Nanobody variants against a DUF427 domain-containing protein from Aurantimonadaceae

Target sequence: MSLPSDLTFKTEAQSEPVIIRRHDAVIAATKAAVLVHAGEVPVYYVPRADVYEEHLVETEAGPAPIGTGRARFWSVTASGGGVEKAVWMLEDPTGDLESLTGHFGFDPDPFNITVG

Starting nanobody, numbered sequentially along the chain: QVQLQESGGGLVQAGGSLRLSCKASGISIDDYAMTWYRQAPGKERELVALIVDEDLIYTVDSVKGRFTISRDNVQNTVYLEMNNLKPEDTAVYYCNAKDRTTGRNYWGQGTQVTVSS

Co-folded model of the target and the binder:
């Protein structure tokens, strides 16, 4: 069940460098981001090795924000205010989503995302 | 064995300049995201500047235009050029190397920067 997602997914490699921040904390800095188009707002995914996990605290797994599977979730604990369950990793992504294995997905709302 | 050694800190008057160096051994900095952090007394450690390569450089707003991060792959060294220093820049500055494949972090021991008015 893909809620609130569309029935189709398109993944797109981001050719530009991407920095994801929460307030003054850099949560991710990567040259290998992937955009996923599943609704009106694209979602960034970043390889785990490019994520500064000291800002993340794993919380309870649940239904994936995209696709029909489950995801592991993390909350952000950066100074200036935390955000619950804003970061996730898909468990066993399949089909069009297989390239997202080992990537963190980022809720677009609570982060400042700089491209290029 | 990976080691990062910071140098170049010291006491300087406001408006002055310093250049910090972070010499790496046991790794090639090409493969790492290199970062300068700082920690002032009573404050949390904060990122100051980050360099992955020429296309991915980030400097926090509070020091933008005054601090420049750079690297020399031949010397295996990362620099932080600090200009127009202010008392609020007083802190211990730490070098960090983050492996771009595994995500593992290495830290230097830090170098003190003290800016007097």
């Amino acid at each position: 069940m893909s809620l609130p997602s569309d029935l189709t997914f398109k993944t797109e490699a981001q050719s530009e460098p991407v920095i994801i921040r929460r307030h003054d904390a850099v949560i991710a800095a990567t040259k290998a981001a992937v955009l996923v188009h599943a609704g009106e707002v694209p979602v960034y995914y970043v390889p785990r090795a490019d994520v500064y996990e000291e800002h993340l605290v794993e919380t309870e797994a649940g239904p994936a924000p995209i696709g029909t599977g489950r995801a592991r979730f993390w909350s952000v604990t950066a100074s200036g205010g935390g955000v619950e369950k804003a970061v996730w990793m898909l468990e066993d992504p399949t089909g069009d989503l297989e390239s997202l294995t080992g990537h963190f997905g980022f809720d677009p709302d609570p982060f400042n995302i700089t491209v290029g | 064995q990976v080691q990062l050694q910071e140098s170049g800190g010291g006491l300087v008057q406001a408006g002055g300049s310093l250049r910090l160096s972070c010499k790496a051994s046991g790794i090639s900095i090409d493969d790492y995201a290199m970062t300068w952090y700082r920690q002032a007394p009573g404050k949390e450690r904060e990122l100051v500047a980050l360099i992955v390569d020429e296309d991915l450089i980030y400097t926090v707003d509070s020091v933008k235009g005054r601090f420049t991060i750079s690297r020399d792959n031949v010397q295996n060294t990362v620099y932080l050029e600090m200009n127009n220093l202010k008392p609020e820049d007083t802190a211990v500055y730490y070098c960090n190397a983050k492996d771009r494949t595994t995500g593992r972090n290495y830290w230097g021991q830090g170098t003190q920067v003290t800016v007097s008015s």

Every statement about binding rests on a computed assessment of a modelled interface, so neither structures nor outcomes are measured.

1. Leu50, in the binder's CDR2, rests against target Ala29 and Tyr52. What does p.Leu50Tyr do? Prediction: It is expected to destabilize the complex greatly relative to the starting design, which remains the template. No reliable binding arrangement emerges, perhaps because a large, rigid ring cannot fit where leucine does.

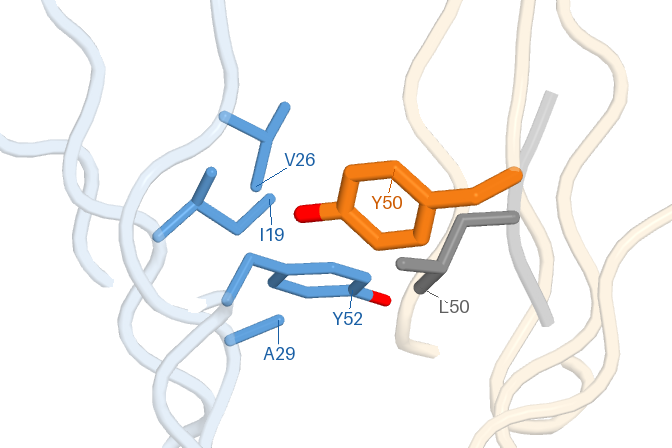
Binder p.Leu50Tyr with target Ile19, Val26, Ala29 and Tyr52, showing the old side chain in gray, the new in orange and target residues in blue. Throughout, dashed lines are the polar contacts of just the one model drawn; the description keeps to bonds found in a majority of the models.

2. Binder Asp53 in CDR2 lies against target Lys31 in a salt bridge, while CDR3 Arg100 grazes target Lys31, Ala49 and Asp50. How does p.Asp53Glu + p.Arg100Gln fare? Prediction: Modelled affinity is essentially unchanged, and the template stays. Glu53 preserves the charge and the bridge, and Gln100 still brushes Ala49 and Asp50, which probably explains the similarity.

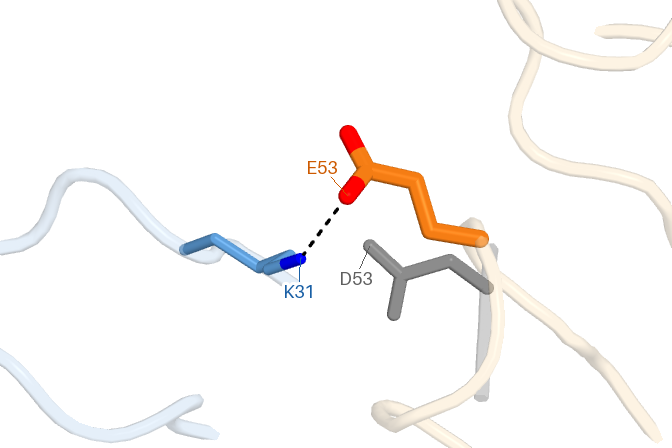
Binder p.Asp53Glu with target Lys31.

3. What if p.Asp53Tyr puts an aromatic ring in place of that same partner of target Lys31? Prediction: The computed effect is strongly negative. Tyr53 touches Lys31 without a salt bridge and hydrogen-bonds to target Asp50, while binder Leu50 trades target Tyr52 for Val26. The bulky ring may push the binder into a poorer fit.

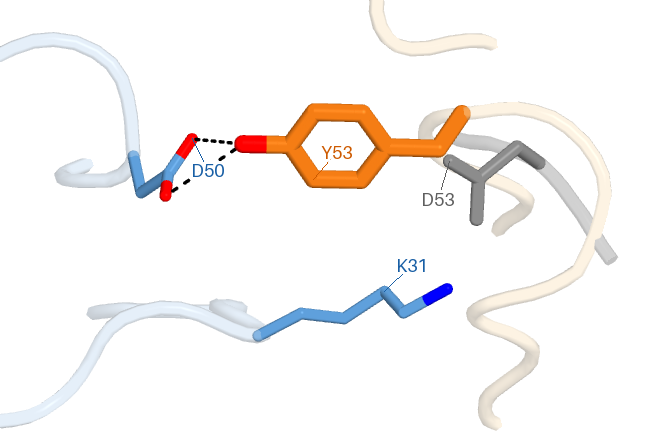
Binder p.Asp53Tyr with target Lys31 and Asp50, the template overlaid on the variant's pose.

4. Binder Tyr58 in CDR2 lies across target Ile19, Arg21 and Val26 and hydrogen-bonds to Arg21. What follows from p.Tyr58Phe? Prediction: Expected affinity is much lower. Phe58 meets the same residues but lacks the hydroxyl needed for the hydrogen bond, suggesting that this bond matters beyond the ring's packing.

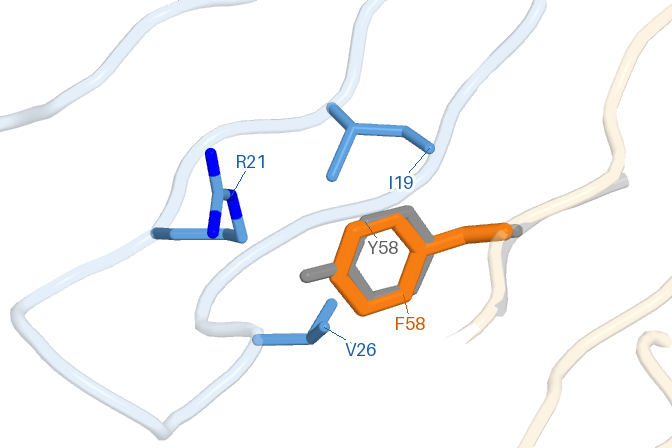
Binder p.Tyr58Phe with target Ile19, Arg21 and Val26.

5. Binder Leu50 contacts target Ala29 and Tyr52, and CDR3 Lys98 lies along target Asp50 and Tyr52, hydrogen-bonding to the Val51 backbone. What comes of p.Leu50Tyr + p.Lys98Ser? Prediction: The pair is predicted to destabilize the complex severely, leaving no dependable pose. Serine is probably too short to replace lysine, but p.Leu50Tyr is already damaging alone, so serine's share is unknown.

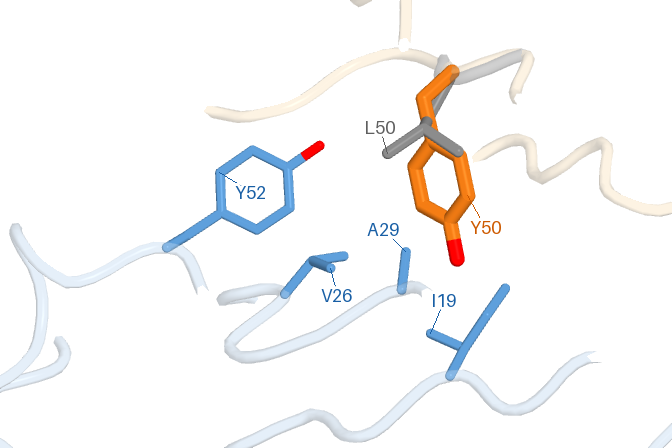
Binder p.Leu50Tyr, overlaid on the template's pose, with target Ile19, Val26, Ala29 and Tyr52.

6. Binder Leu56 in CDR2 touches target Pro17, Ile19, Thr30 and Lys31, while binder Tyr58 engages target Ile19, Arg21 and Val26. How does p.Leu56Arg + p.Tyr58Leu compare? Prediction: Modelled affinity is far lower, and the binder cannot be placed with confidence. Losing the tyrosine hydroxyl could suffice, though arginine may also be unwelcome near the positive Lys31.

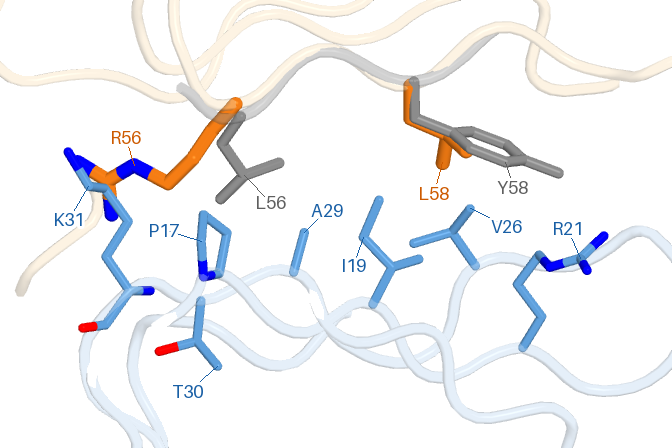
Binder p.Leu56Arg + p.Tyr58Leu, overlaid on the template's pose, with target residues including Pro17, Ile19, Arg21 and Lys31.

7. With p.Asp53Gly, the binder gives up a side chain that pairs with target Lys31. What happens? Prediction: The computed effect is about neutral, so the template is kept. Gly53 only skims Lys31, and binder Leu50 loses its packing against target Tyr52. The salt bridge appears dispensable, possibly because water competes for both charges.

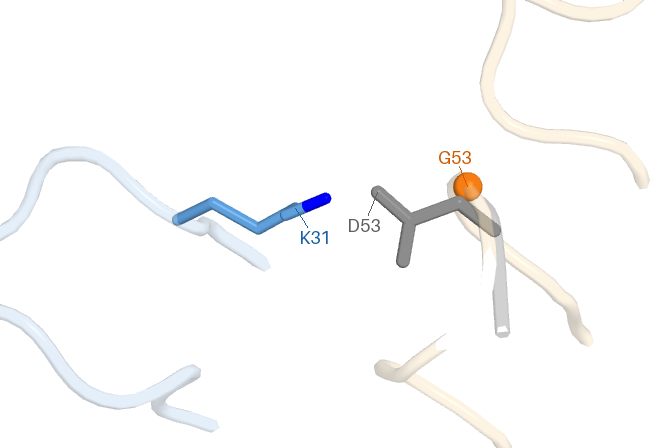
Binder p.Asp53Gly with target Lys31.

8. Binder Arg104 in CDR3 has no lasting contact with the target. What does the charge reversal p.Arg104Glu do? Prediction: It is expected to stabilize the complex, and this variant becomes the template. Glu104 has no consistent partner either, so contacts do not explain the gain. Loop shape or longer-range electrostatics might contribute.

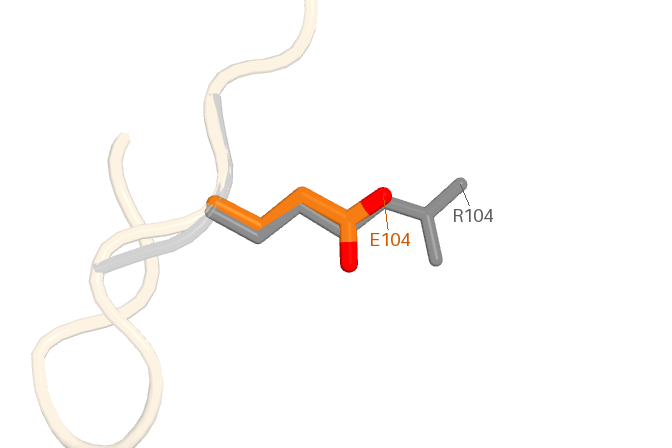
Binder p.Arg104Glu, with no target residue near enough to draw.

9. In this template, binder Leu56 sits against target Pro17, Ile19, Ala29, Thr30 and Lys31. What is the effect of p.Leu56Thr? Prediction: The modelled effect is strongly negative, with no trustworthy pose. Threonine is more polar and branches right beside the backbone, a shape that may strain this part of CDR2.

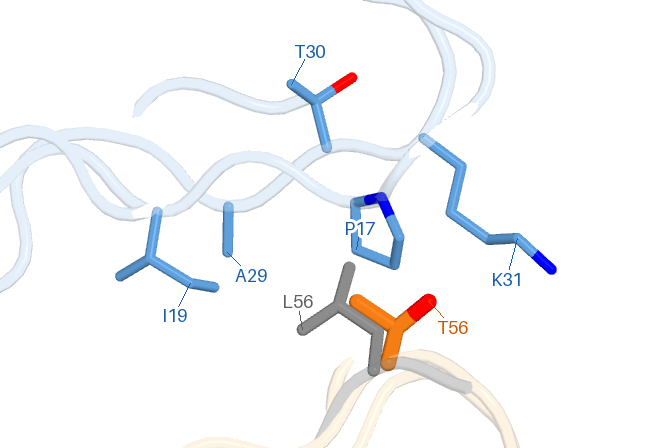
Binder p.Leu56Thr with target Pro17, Ile19, Ala29, Thr30 and Lys31.

10. Binder Ala33 in CDR1 just reaches target Tyr52. How does the complex respond to p.Ala33Pro? Prediction: Computed affinity is much lower. Pro33 grazes Tyr52 as before, but binder Leu50 no longer presses on target Ala29 or Tyr52. Proline restricts the backbone and removes an amide hydrogen, which may disturb the neighboring binding surface.

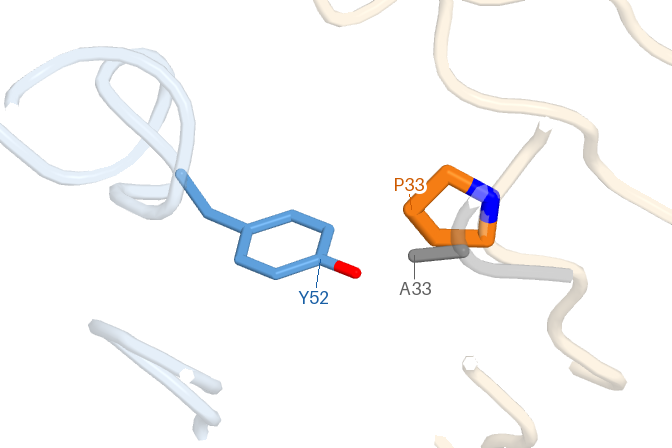
Binder p.Ala33Pro with target Tyr52.

11. Binder Val52 in CDR2 lightly touches target Lys31, and CDR3 Asn105 has no persistent target partner. What results from p.Val52Leu + p.Asn105Gln? Prediction: The expected effect is positive, and both substitutions enter the template. Leu52 brushes target Ala29 and Lys31, while Gln105 hydrogen-bonds to target Glu54. Glutamine's extra reach is a plausible cause, but neither substitution is tested alone.

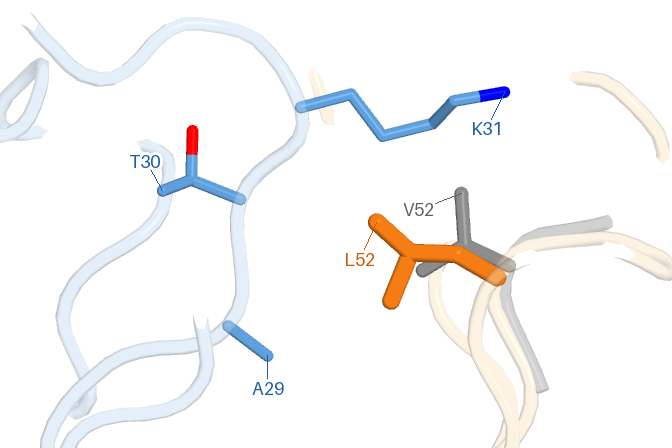
Binder p.Val52Leu with target Ala29, Thr30 and Lys31.

12. Binder Leu56 now contacts target Pro17, Ile19, Ala29 and Thr30, and binder Arg100 sits near the similarly charged target Lys31. What about p.Leu56Ile + p.Arg100Trp? Prediction: Together they are predicted to destabilize the complex greatly. Ile56 meets target Pro17, Ile19 and Gly116, and Trp100 covers target Ala29, Thr30, Lys31 and Asp50. Binder Leu50 moves from target Tyr52 to Val26, binder Val60 reaches target Asp24, and Lys31 loses its packing with binder Asp53 and its bridge to binder Asp55. Tryptophan's bulk, isoleucine's branching or both may displace CDR2.

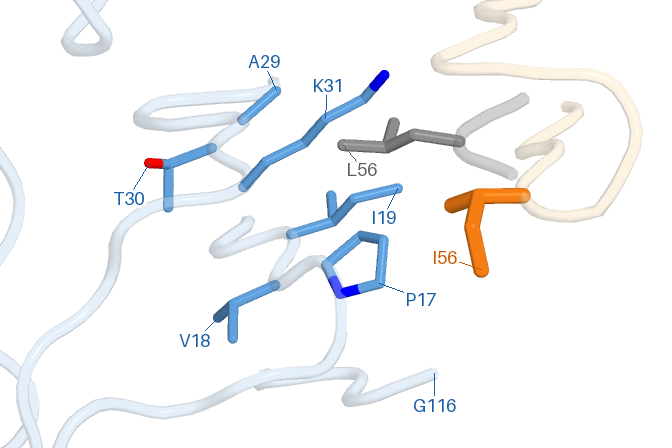
Binder p.Leu56Ile with target residues including Pro17, Ile19, Ala29, Thr30 and Gly116.

13. Binder Gly103 in CDR3 makes glancing contact with target Ala49. What does p.Gly103Arg bring? Prediction: Modelled affinity is far lower. Arg103 leans on target Arg48 and Ala49 and forms a salt bridge with target Glu53, while binder framework Glu46 approaches target Asp24. Repulsion between the arginines and between the approaching acids, or lost glycine flexibility, may outweigh the bridge.

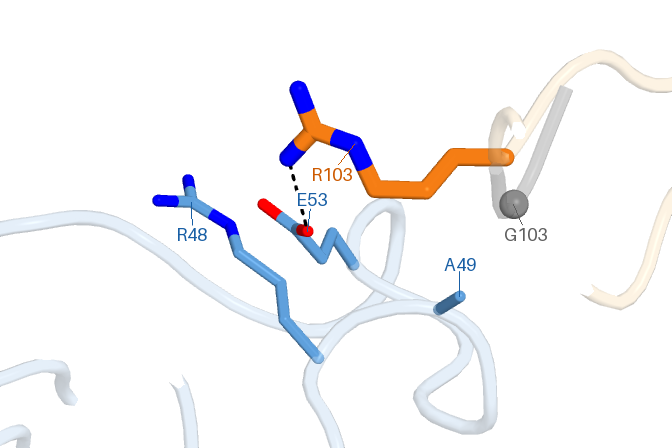
Binder p.Gly103Arg with target Arg48, Ala49 and Glu53.

14. Binder Leu52 only brushes target Ala29 and Lys31. How does p.Leu52Pro fare? Prediction: A large negative effect is computed. Pro52 settles against Ala29, but binder Leu50 loses target Ala29 and Tyr52, and binder Leu56 loses target Thr30. The rigid proline backbone probably distorts CDR2 on either side.

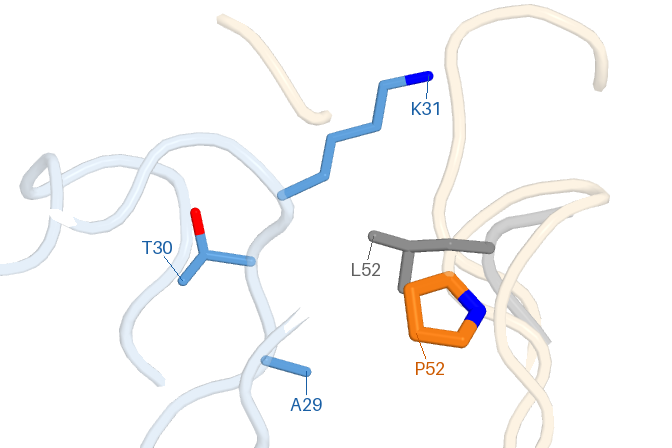
Binder p.Leu52Pro with target Ala29, Thr30 and Lys31.

15. What if p.Leu52Asn places an amide at that binder position, on the edge of target Ala29 and Lys31? Prediction: Expected affinity is much lower, and no convincing pose forms. Asparagine resembles leucine in size, so its polarity may be the problem, since shielding an amide from water without hydrogen-bond partners is costly.

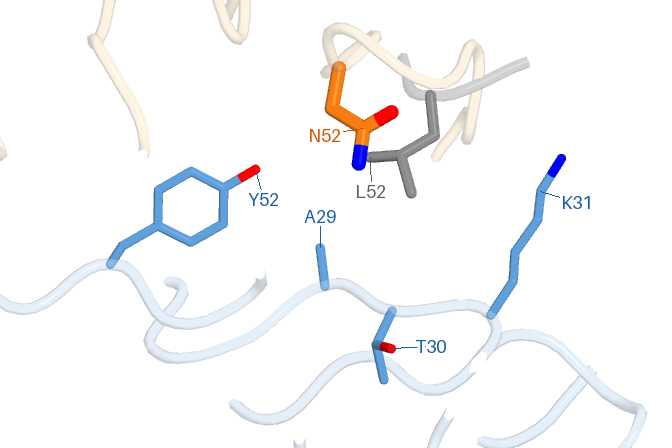
Binder p.Leu52Asn with target Ala29, Thr30, Lys31 and Tyr52.

16. Binder Leu56 still rests on target Pro17, Ile19, Ala29 and Thr30. What follows from p.Leu56Gly? Prediction: Modelled affinity is higher, making this variant the template. Gly56 only skims Pro17 and Ile19, but binder Leu52 now fits against target Thr30 and Lys31. Lys31 loses its packing with binder Asp53 and its bridge to binder Asp55, which now lies near the likewise negative target Glu16. Glycine may permit a backbone shape that seats Leu52 better, offsetting these costs.

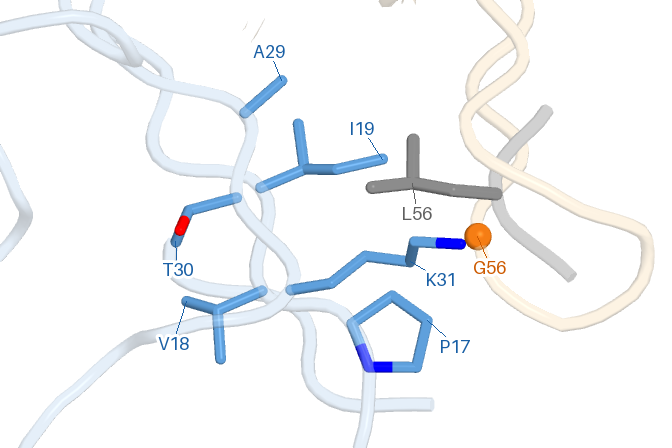
Binder p.Leu56Gly with target Pro17, Val18, Ile19, Ala29, Thr30 and Lys31.

17. Binder Lys98 contacts target Asp50, Tyr52 and the Val51 backbone, while Thr101, also in CDR3, grazes target Ala49. What does p.Lys98Val + p.Thr101Leu do? Prediction: The pair is expected to destabilize the complex sharply, and the binder's placement becomes uncertain. Valine cannot supply lysine's side-chain hydrogen bond, a likely cause, although Leu101 may contribute.

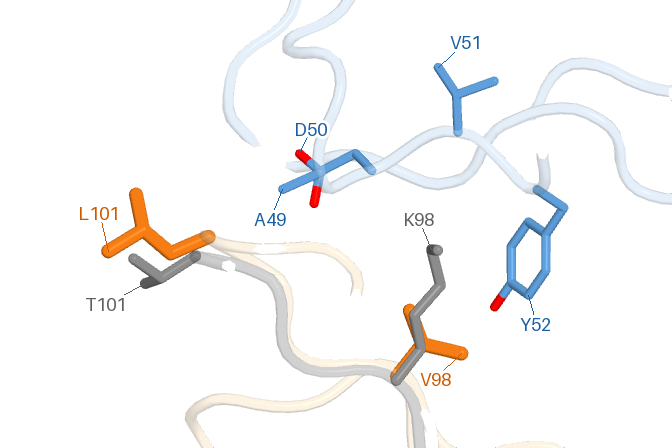
Binder p.Lys98Val + p.Thr101Leu, overlaid on the template's pose, with target Ala49, Asp50, Val51 and Tyr52.

18. Binder Gly103 still just reaches target Ala49. How does p.Gly103Arg behave in the template carrying Gly56? Prediction: The computed effect is negative, and the template stands. Arg103 again bridges to target Glu53 while pressing against target Arg48. Binder Lys98 gains a hydrogen bond to the Ala49 backbone, but binder Leu52 loses its packing on target Lys31. Charge repulsion or reduced flexibility remains a plausible explanation.

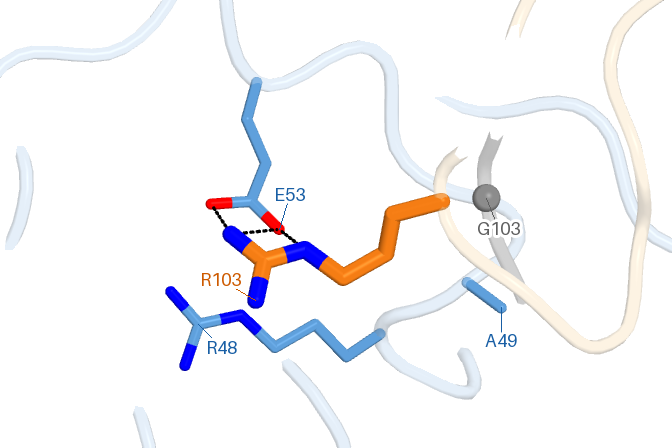
Binder p.Gly103Arg with target Arg48, Ala49 and Glu53.

The best design overall is variant 16, which carries p.Val52Leu + p.Leu56Gly + p.Arg104Glu + p.Asn105Gln and has much higher predicted affinity than the starting nanobody.

Final sequence: QVQLQESGGGLVQAGGSLRLSCKASGISIDDYAMTWYRQAPGKERELVALILDEDGIYTVDSVKGRFTISRDNVQNTVYLEMNNLKPEDTAVYYCNAKDRTTGEQYWGQGTQVTVSS

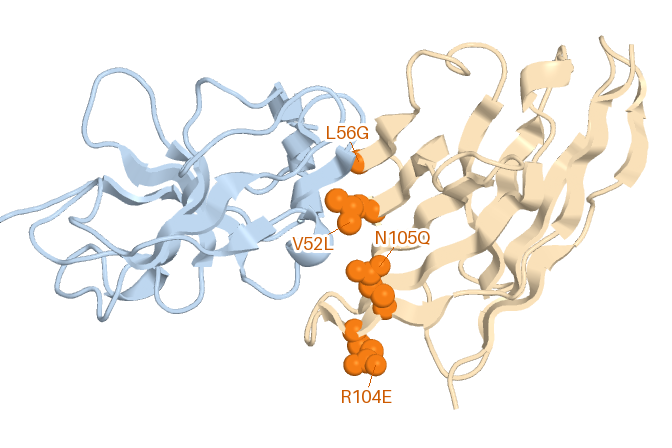
The whole final complex, with the target pale blue, the binder pale orange and side chains that differ from the start as orange spheres.

Against this target, the predictions favor an interface carried by CDR2 and CDR3, supported by framework Leu47 on target Val26. In CDR2, they favor aliphatic side chains at positions 50 and 52, with Leu50 on target Ala29 and Tyr52, and Leu52 on target Ala29, Thr30 and Lys31. Binder position 58 does best with tyrosine, whose ring covers target Ile19 and Val26 and whose hydroxyl bonds to target Arg21. Glycine is preferred at binder position 56, at least alongside Leu52, while position 53 accepts either acidic residue or glycine.

In CDR3, the predictions favor keeping the long hydrogen-bond donor Lys98 for the target's Val51 backbone. They also favor Gln105, gained together with Leu52, which reaches target Tyr52 and Glu54, and Glu104, whose benefit the contacts leave unexplained. They argue against tyrosine at binder positions 50 and 53, proline at 33 and 52, asparagine at 52, threonine at 56, phenylalanine at 58, and arginine at 103 beside target Arg48.